# Reshaping a nanobody against a Thermovirga cupin

Target, the Cupin 2 conserved barrel domain protein from Thermovirga: MKKGNFYLMPEGEKGQEIIEKLLENQAMWIERITSFGSKTPEGVWYDQDTDEWVLLVKGRAQLEFEDGFLLDLNEGDWVFIPAGERHRVTYTSFDPSCLWLAIHMKKPGERP

Starting nanobody: QVQLQESGGGLVQAGGSLRLSCAASGNVSIIRTTGWYRQAPGKERELVASITSLDYRLYADSVKGRFTISRDNAKNTVYLQMNSLKPEDTAVYYCAASREYLLFESVSNPEAWDYWGQGTQVTVSS

Here is the predicted structure of the unmutated complex.
Amino acid sequence: MKKGNFYLMPEGEKGQEIIEKLLENQAMWIERITSFGSKTPEGVWYDQDTDEWVLLVKGRAQLEFEDGFLLDLNEGDWVFIPAGERHRVTYTSFDPSCLWLAIHMKKPGERP
Amino acid sequence: QVQLQESGGGLVQAGGSLRLSCAASGNVSIIRTTGWYRQAPGKERELVASITSLDYRLYADSVKGRFTISRDNAKNTVYLQMNSLKPEDTAVYYCAASREYLLFESVSNPEAWDYWGQGTQVTVSS
């Protein structure tokens, strides 16, 4: 049995991020991300082989997608980002720091 | 302790391809992020691409769509497939590794990387 409290956040310095793997199996993994005002470096993009479902539990953030679309996230908002969809985090709040729940679904090679 | 060894550099014509390898040895189980930096003459070392042990990938805007980072866990090796090479890609390419997951600003901070390779030269002629 594994248990925890999602709101018991680790401490970190401004500009840092802390990623904690909470659960992993052959199909997926779940992580908690704590960001302390950090964001994707300028000129850098994420490009994953996995589908990603991400929830902003605390704080405020903004994502940018490759077509220039900007998505504002407030506390409680979630987004599903399909594999291969390039994105980056252009803003995360520091006061309060951001608390993210991310679920990554490993690609089995194709759809059911 | 971890040691990183790059290979696969060389001279190639513009439009060509190269595959860089970064083989890790030693206590490799502690590595959470592996990445590639490059440094052209007279320029600062810049991030090219990185991959976490959970396969979270990121790329510099200058190489997206042309370069692909991948990992082979059985060989403890990270690859950088470089396609459609341009003269501007000419640089020494360095492999780096961190005991931490680097996803945000830390990935561009050289001090966040615990281990560095010696570098391999990539030269793209026009």

The nanobody's CDR2 and nearby framework run along target residues Gly43 to Asp49, pairing backbone with backbone. Its CDR3 covers target Glu17, Ile19 and the loop from Ser38 to Pro41.

All structures and binding effects here are computed, and only experiments could confirm them. Each trial changes the baseline, meaning the best design so far.

## Trial 1: Proline in place of Tyr101

Problem: Binder Tyr101, in CDR3, rests against target Ile19. Which direction does predicted binding move with proline here?

Solution: Sharply downward, so tyrosine stays. No reliable bound structure emerges, but proline may both sacrifice the packing and distort the loop.

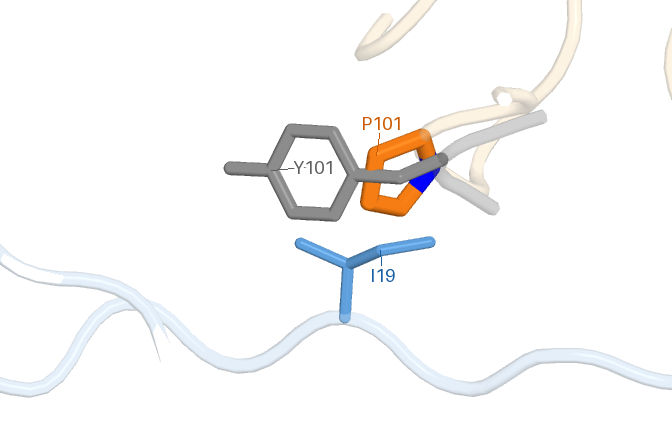
Proline (orange) in place of Tyr101 (gray), with target Ile19 (blue). The close-ups each come from a single predicted structure, whose polar contacts are dashed; the description keeps to bonds found in a majority of the models.

## Trial 2: Aspartate in place of Glu105

Problem: Binder Glu105, in CDR3, lies against target Ser38 and Lys39, sharing a backbone hydrogen bond with the latter. What does aspartate do to predicted affinity?

Solution: It lowers it, and glutamate stays. The binding geometry is uncertain; with charge preserved, the shorter reach may be responsible.

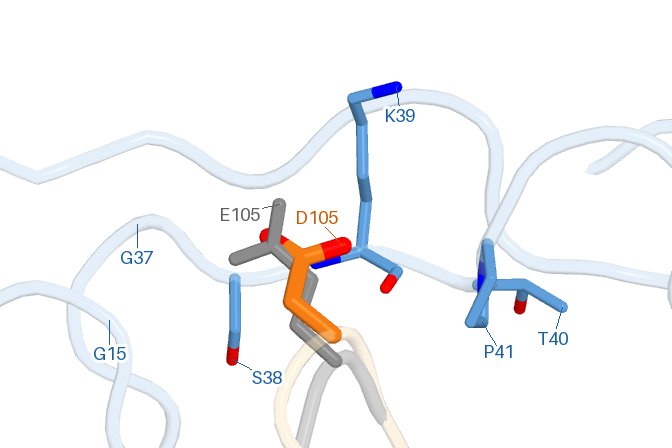
Aspartate in place of Glu105, with target Ser38 and Lys39.

## Trial 3: Arginine in place of Tyr56

Problem: Suppose arginine replaces CDR2's Tyr56, which contacts target Tyr46, Gln48 and His104. Would that be an upgrade for binding?

Solution: Yes, a predicted upgrade, and Arg56 joins the baseline. It forms salt bridges with target Glu31 and Glu52 and hydrogen bonds with Gln48 and His104. Elsewhere, binder Leu103 gains packing against target Tyr46, while binder Arg57 loses its backbone hydrogen bond to Gln48. The benefit probably comes from pairing with acids that neutral tyrosine cannot balance.

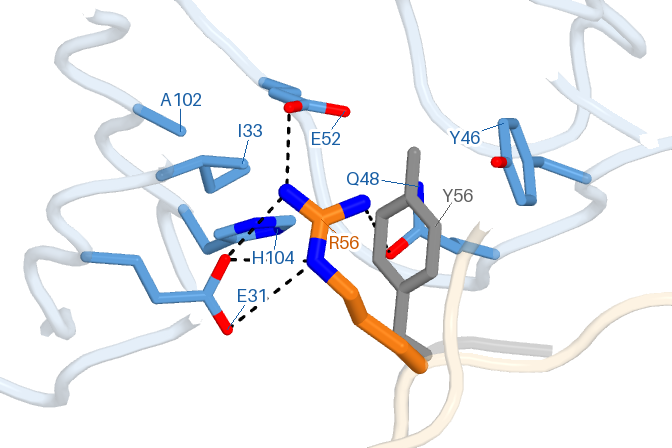
Arginine in place of Tyr56, with target Glu31, Glu52 and His104.

## Trial 4: Leucine in place of Arg56

Problem: Binder Arg56 now engages target Glu31, Gln48, Glu52 and His104. Which way does modelled binding move with leucine?

Solution: Far downward, so arginine remains. The complex cannot be modelled confidently, but a short hydrocarbon presumably forfeits the salt bridges and hydrogen bonds.

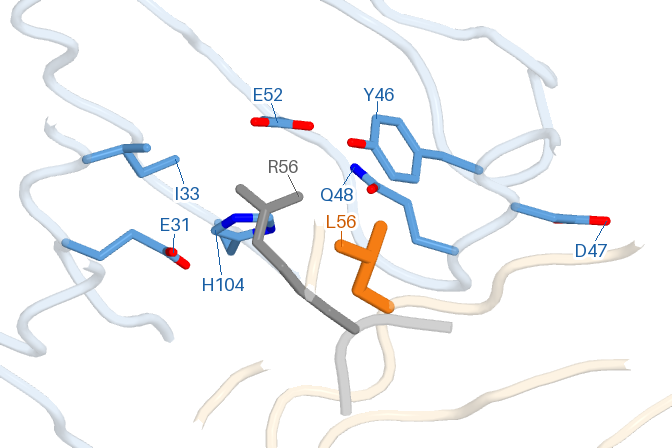
Leucine in place of Arg56, with target Glu31, Glu52 and His104.

## Trial 5: Phenylalanine in place of Tyr59

Problem: CDR2's Tyr59 pairs backbones with target Trp45 and leans on Asp47. What does phenylalanine do to expected affinity?

Solution: It leaves it about unchanged, and the baseline keeps tyrosine. Both contacts survive, suggesting that the hydroxyl contributes little.

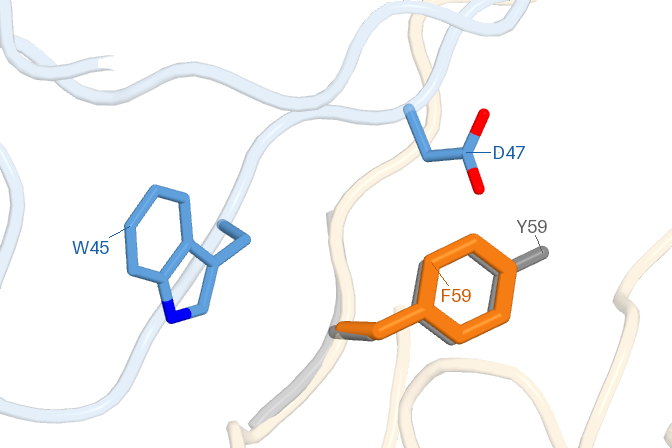
Phenylalanine in place of Tyr59, with target Trp45 and Asp47.

## Trial 6: Glycine in place of Asp55

Problem: Suppose glycine replaces CDR2's Asp55, which makes no consistent contact with the target. Would binding be upgraded?

Solution: Yes, by prediction, and Gly55 is carried forward. It only grazes target Trp29 and Gln48, and binder Arg56 loses its hydrogen bond to Gln48, so contacts do not explain the gain. Glycine may let the loop turn more comfortably.

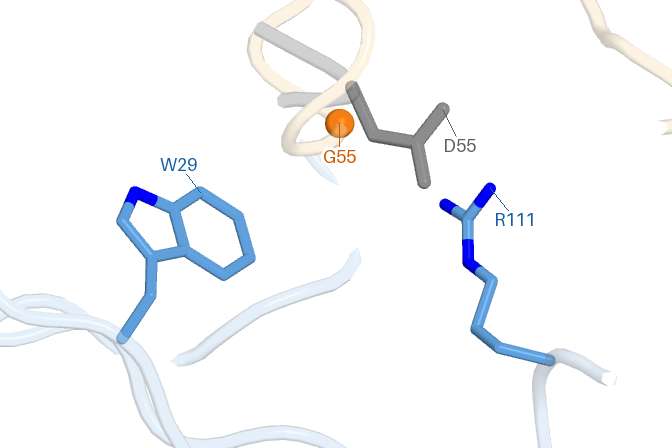
Glycine in place of Asp55, with target Trp29 and Arg111.

## Trial 7: Aspartate in place of Phe104

Problem: CDR3's Phe104 nestles among target Glu17, Ile33, Ser35, Ser38, Lys39, Tyr46 and Val89, with a backbone hydrogen bond to Glu17. Where does computed binding go with aspartate?

Solution: Steeply downward, so phenylalanine stays. No dependable arrangement is found. Aspartate probably underfills this partly hydrophobic pocket and brings negative charge near target Glu17.

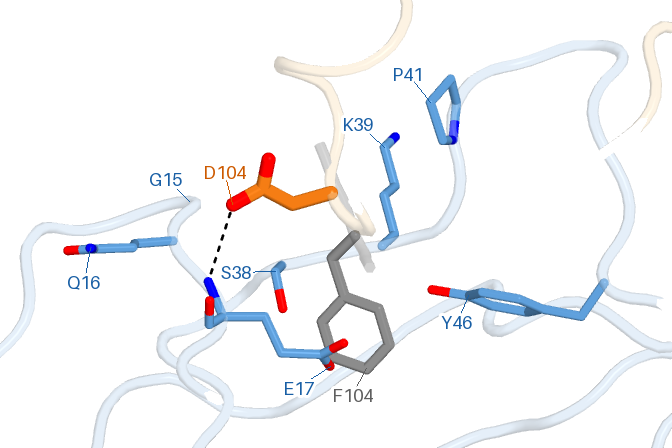
Aspartate in place of Phe104, with target Glu17, Lys39 and Tyr46.

## Trial 8: Histidine in place of Ser108

Problem: CDR3's Ser108 sits against target Pro41. What does histidine do to predicted affinity?

Solution: It lowers it greatly, and serine remains. The nanobody's placement becomes uncertain; perhaps the ring is too large for this spot.

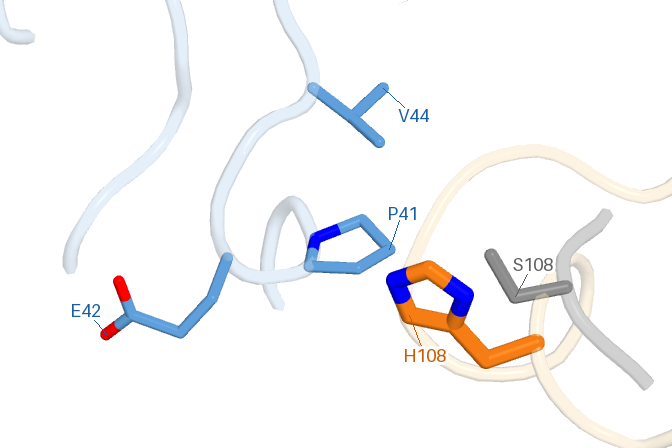
Histidine in place of Ser108, with target Pro41, Glu42 and Val44.

## Trial 9: Serine in place of Gly55

Problem: Suppose serine replaces binder Gly55, which just brushes target Trp29 and Gln48. Is that an upgrade?

Solution: No, a predicted downgrade, so glycine stays. Serine makes no lasting target contact. Like aspartate, it may suit this turn less well than flexible glycine.

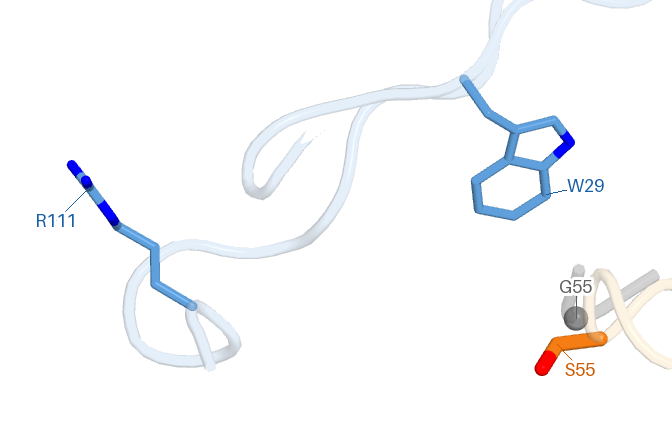
Serine in place of Gly55, with target Trp29 and Arg111.

## Trial 10: Tyrosine in place of Arg56

Problem: Binder Arg56 pairs with target Glu31 and Glu52 and hydrogen-bonds to His104. Which direction does modelled binding move with the original tyrosine, now beside Gly55?

Solution: Far downward, and arginine is kept. Lost charge pairing is the likely cause. Unlike the starting design, this one yields no trustworthy complex, hinting that the neighbouring glycine alters how tyrosine is tolerated.

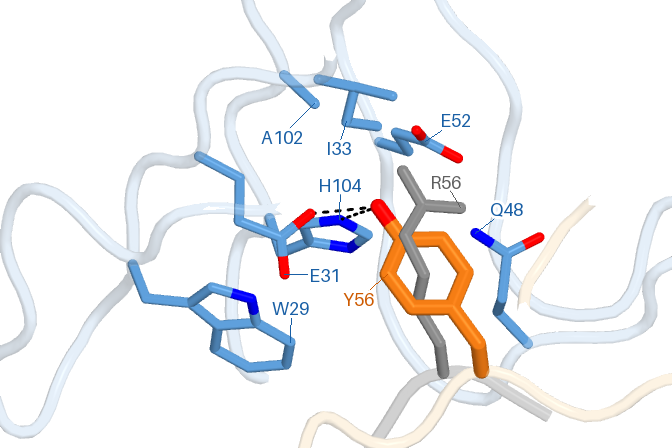
Tyrosine in place of Arg56, with target Glu31, Glu52 and His104.

## Trial 11: Isoleucine in place of Arg57

Problem: CDR2's Arg57 pairs backbones with target Asp47 and forms a salt bridge with Asp49. What does isoleucine do to computed affinity?

Solution: It leaves it roughly level, so the baseline stands. Isoleucine keeps the backbone bond and packs against target Asp47 and Gln48, while binder Leu103 gains contact with target Ile33. This packing may offset the lost salt bridge.

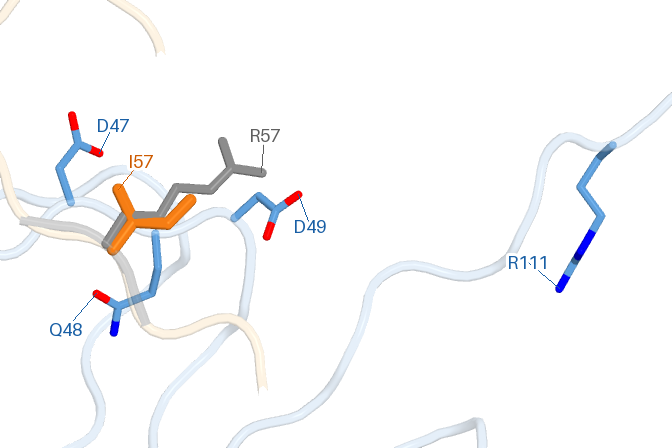
Isoleucine in place of Arg57, with target Asp47, Gln48 and Asp49.

## Trial 12: Isoleucine in place of Glu105

Problem: Suppose isoleucine replaces binder Glu105, which currently touches target Ser38 and pairs backbones with Lys39. Would that improve binding?

Solution: No, a large predicted downgrade, and glutamate stays. No convincing bound structure results. Since aspartate also falls short, a long side chain without early branching may matter here.

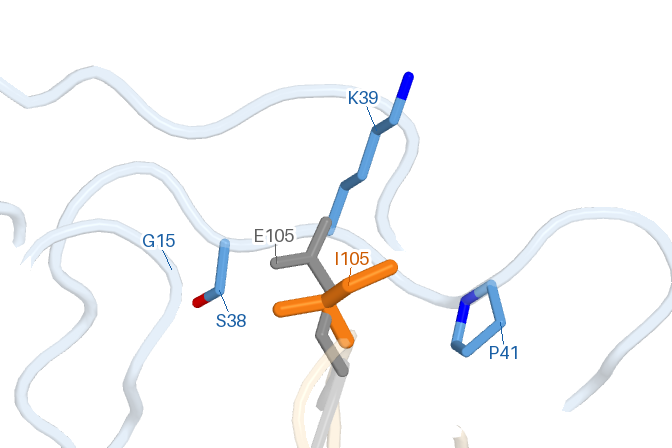
Isoleucine in place of Glu105, with target Ser38 and Lys39.

## Trial 13: Lysine in place of Arg57

Problem: Binder Arg57 still bonds to the backbone of target Asp47 and pairs with Asp49. Which way does predicted binding move with lysine?

Solution: Upward, and Lys57 enters the baseline. The backbone bond and salt bridge persist, so the contacts leave the gain unexplained. Lysine's slimmer tip may fit more easily.

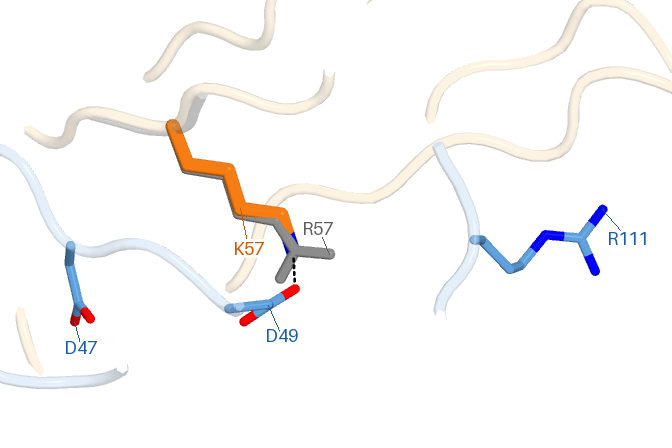
Lysine in place of Arg57, with target Asp47 and Asp49.

## Trial 14: Lysine in place of Tyr101

Problem: Binder Tyr101 lies on target Ile19. What does lysine do to expected affinity?

Solution: It lowers it substantially, so tyrosine remains. Lysine still touches Ile19, but binder Ser106 loses its hydrogen bond to target Glu17, and binder Arg56 its packing against target Glu31. Taken with proline, this suggests the aromatic ring helps seat the loop.

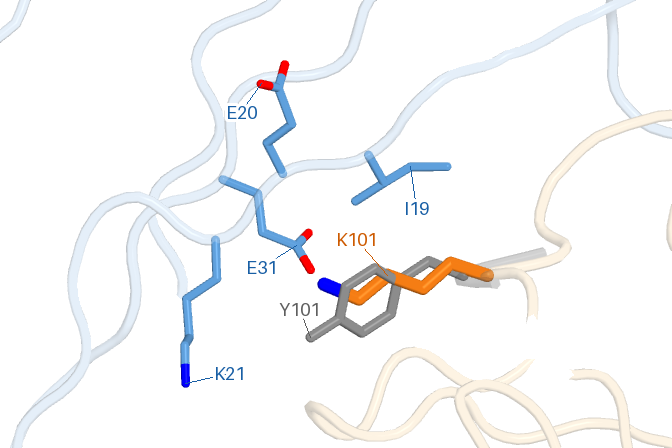
Lysine in place of Tyr101, with target Ile19, Lys21 and Glu31.

## Trial 15: Tyrosine in place of Lys57

Problem: Suppose tyrosine replaces binder Lys57, with its backbone bond to target Asp47 and salt bridge to Asp49. Would that be an upgrade?

Solution: No, a large computed downgrade, and lysine stays. Tyrosine keeps the backbone bond, packs along target Asp47 to Asp49 and hydrogen-bonds to Asp49. These contacts apparently cannot repay the loss of the salt bridge and of binder Arg56's packing against target Glu31.

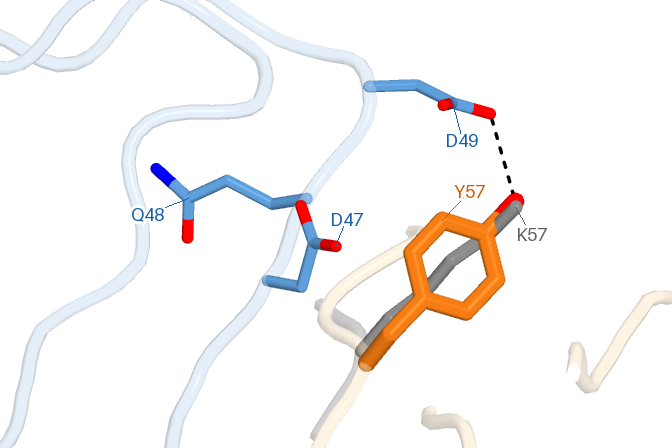
Tyrosine in place of Lys57, with target Asp47, Gln48 and Asp49.

## Trial 16: Tryptophan in place of Lys57

Problem: Binder Lys57 has the same links to target Asp47 and Asp49. Where does predicted binding go with tryptophan?

Solution: Sharply downward, so lysine is retained. Tryptophan keeps the backbone bond and covers target Asp47 to Asp49 without a salt bridge. Binder Arg56 again loses packing against target Glu31, and binder Lys64 comes close to the like-charged target Arg86. Since isoleucine is tolerated, bulky rings may be shifting the wider interface.

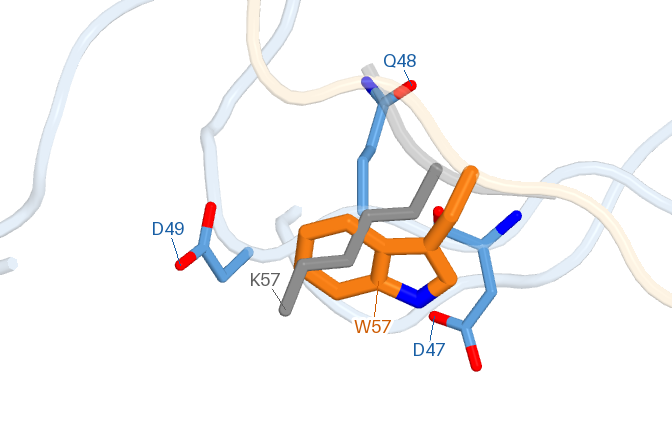
Tryptophan in place of Lys57, with target Asp47, Gln48 and Asp49.

## The design with Gly55, Arg56 and Lys57

The best design has glycine in place of Asp55, arginine in place of Tyr56 and lysine in place of Arg57. It is predicted to bind far better than the start, with a confidently modelled interface.

Final nanobody: QVQLQESGGGLVQAGGSLRLSCAASGNVSIIRTTGWYRQAPGKERELVASITSLGRKLYADSVKGRFTISRDNAKNTVYLQMNSLKPEDTAVYYCAASREYLLFESVSNPEAWDYWGQGTQVTVSS

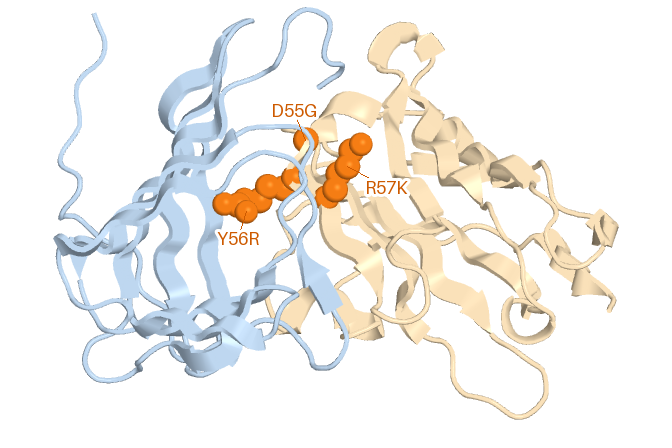
The whole final complex, with the target pale blue, the binder pale orange and the changed side chains as orange spheres.

## What this target wants

In CDR2, the predictions favor glycine at 55, arginine at 56 to meet target Glu31 and Glu52, and lysine at 57 facing target Asp49. Either tyrosine or phenylalanine serves at 59. Binder positions 57, 59 and 61 supply backbone pairing to target Asp47, Trp45 and Gly43.

In CDR3, they favor keeping aromatic Tyr101 on target Ile19, Phe104 in its pocket, long Glu105 beside target Ser38, and small Ser108 against target Pro41.

They argue against uncharged replacements at 56, large rings at 57, bulk at 108, shorter side chains at 105, and giving up the rings at 101 or 104. Extra local contacts are no guarantee of better predicted binding, so judge each change across the whole interface.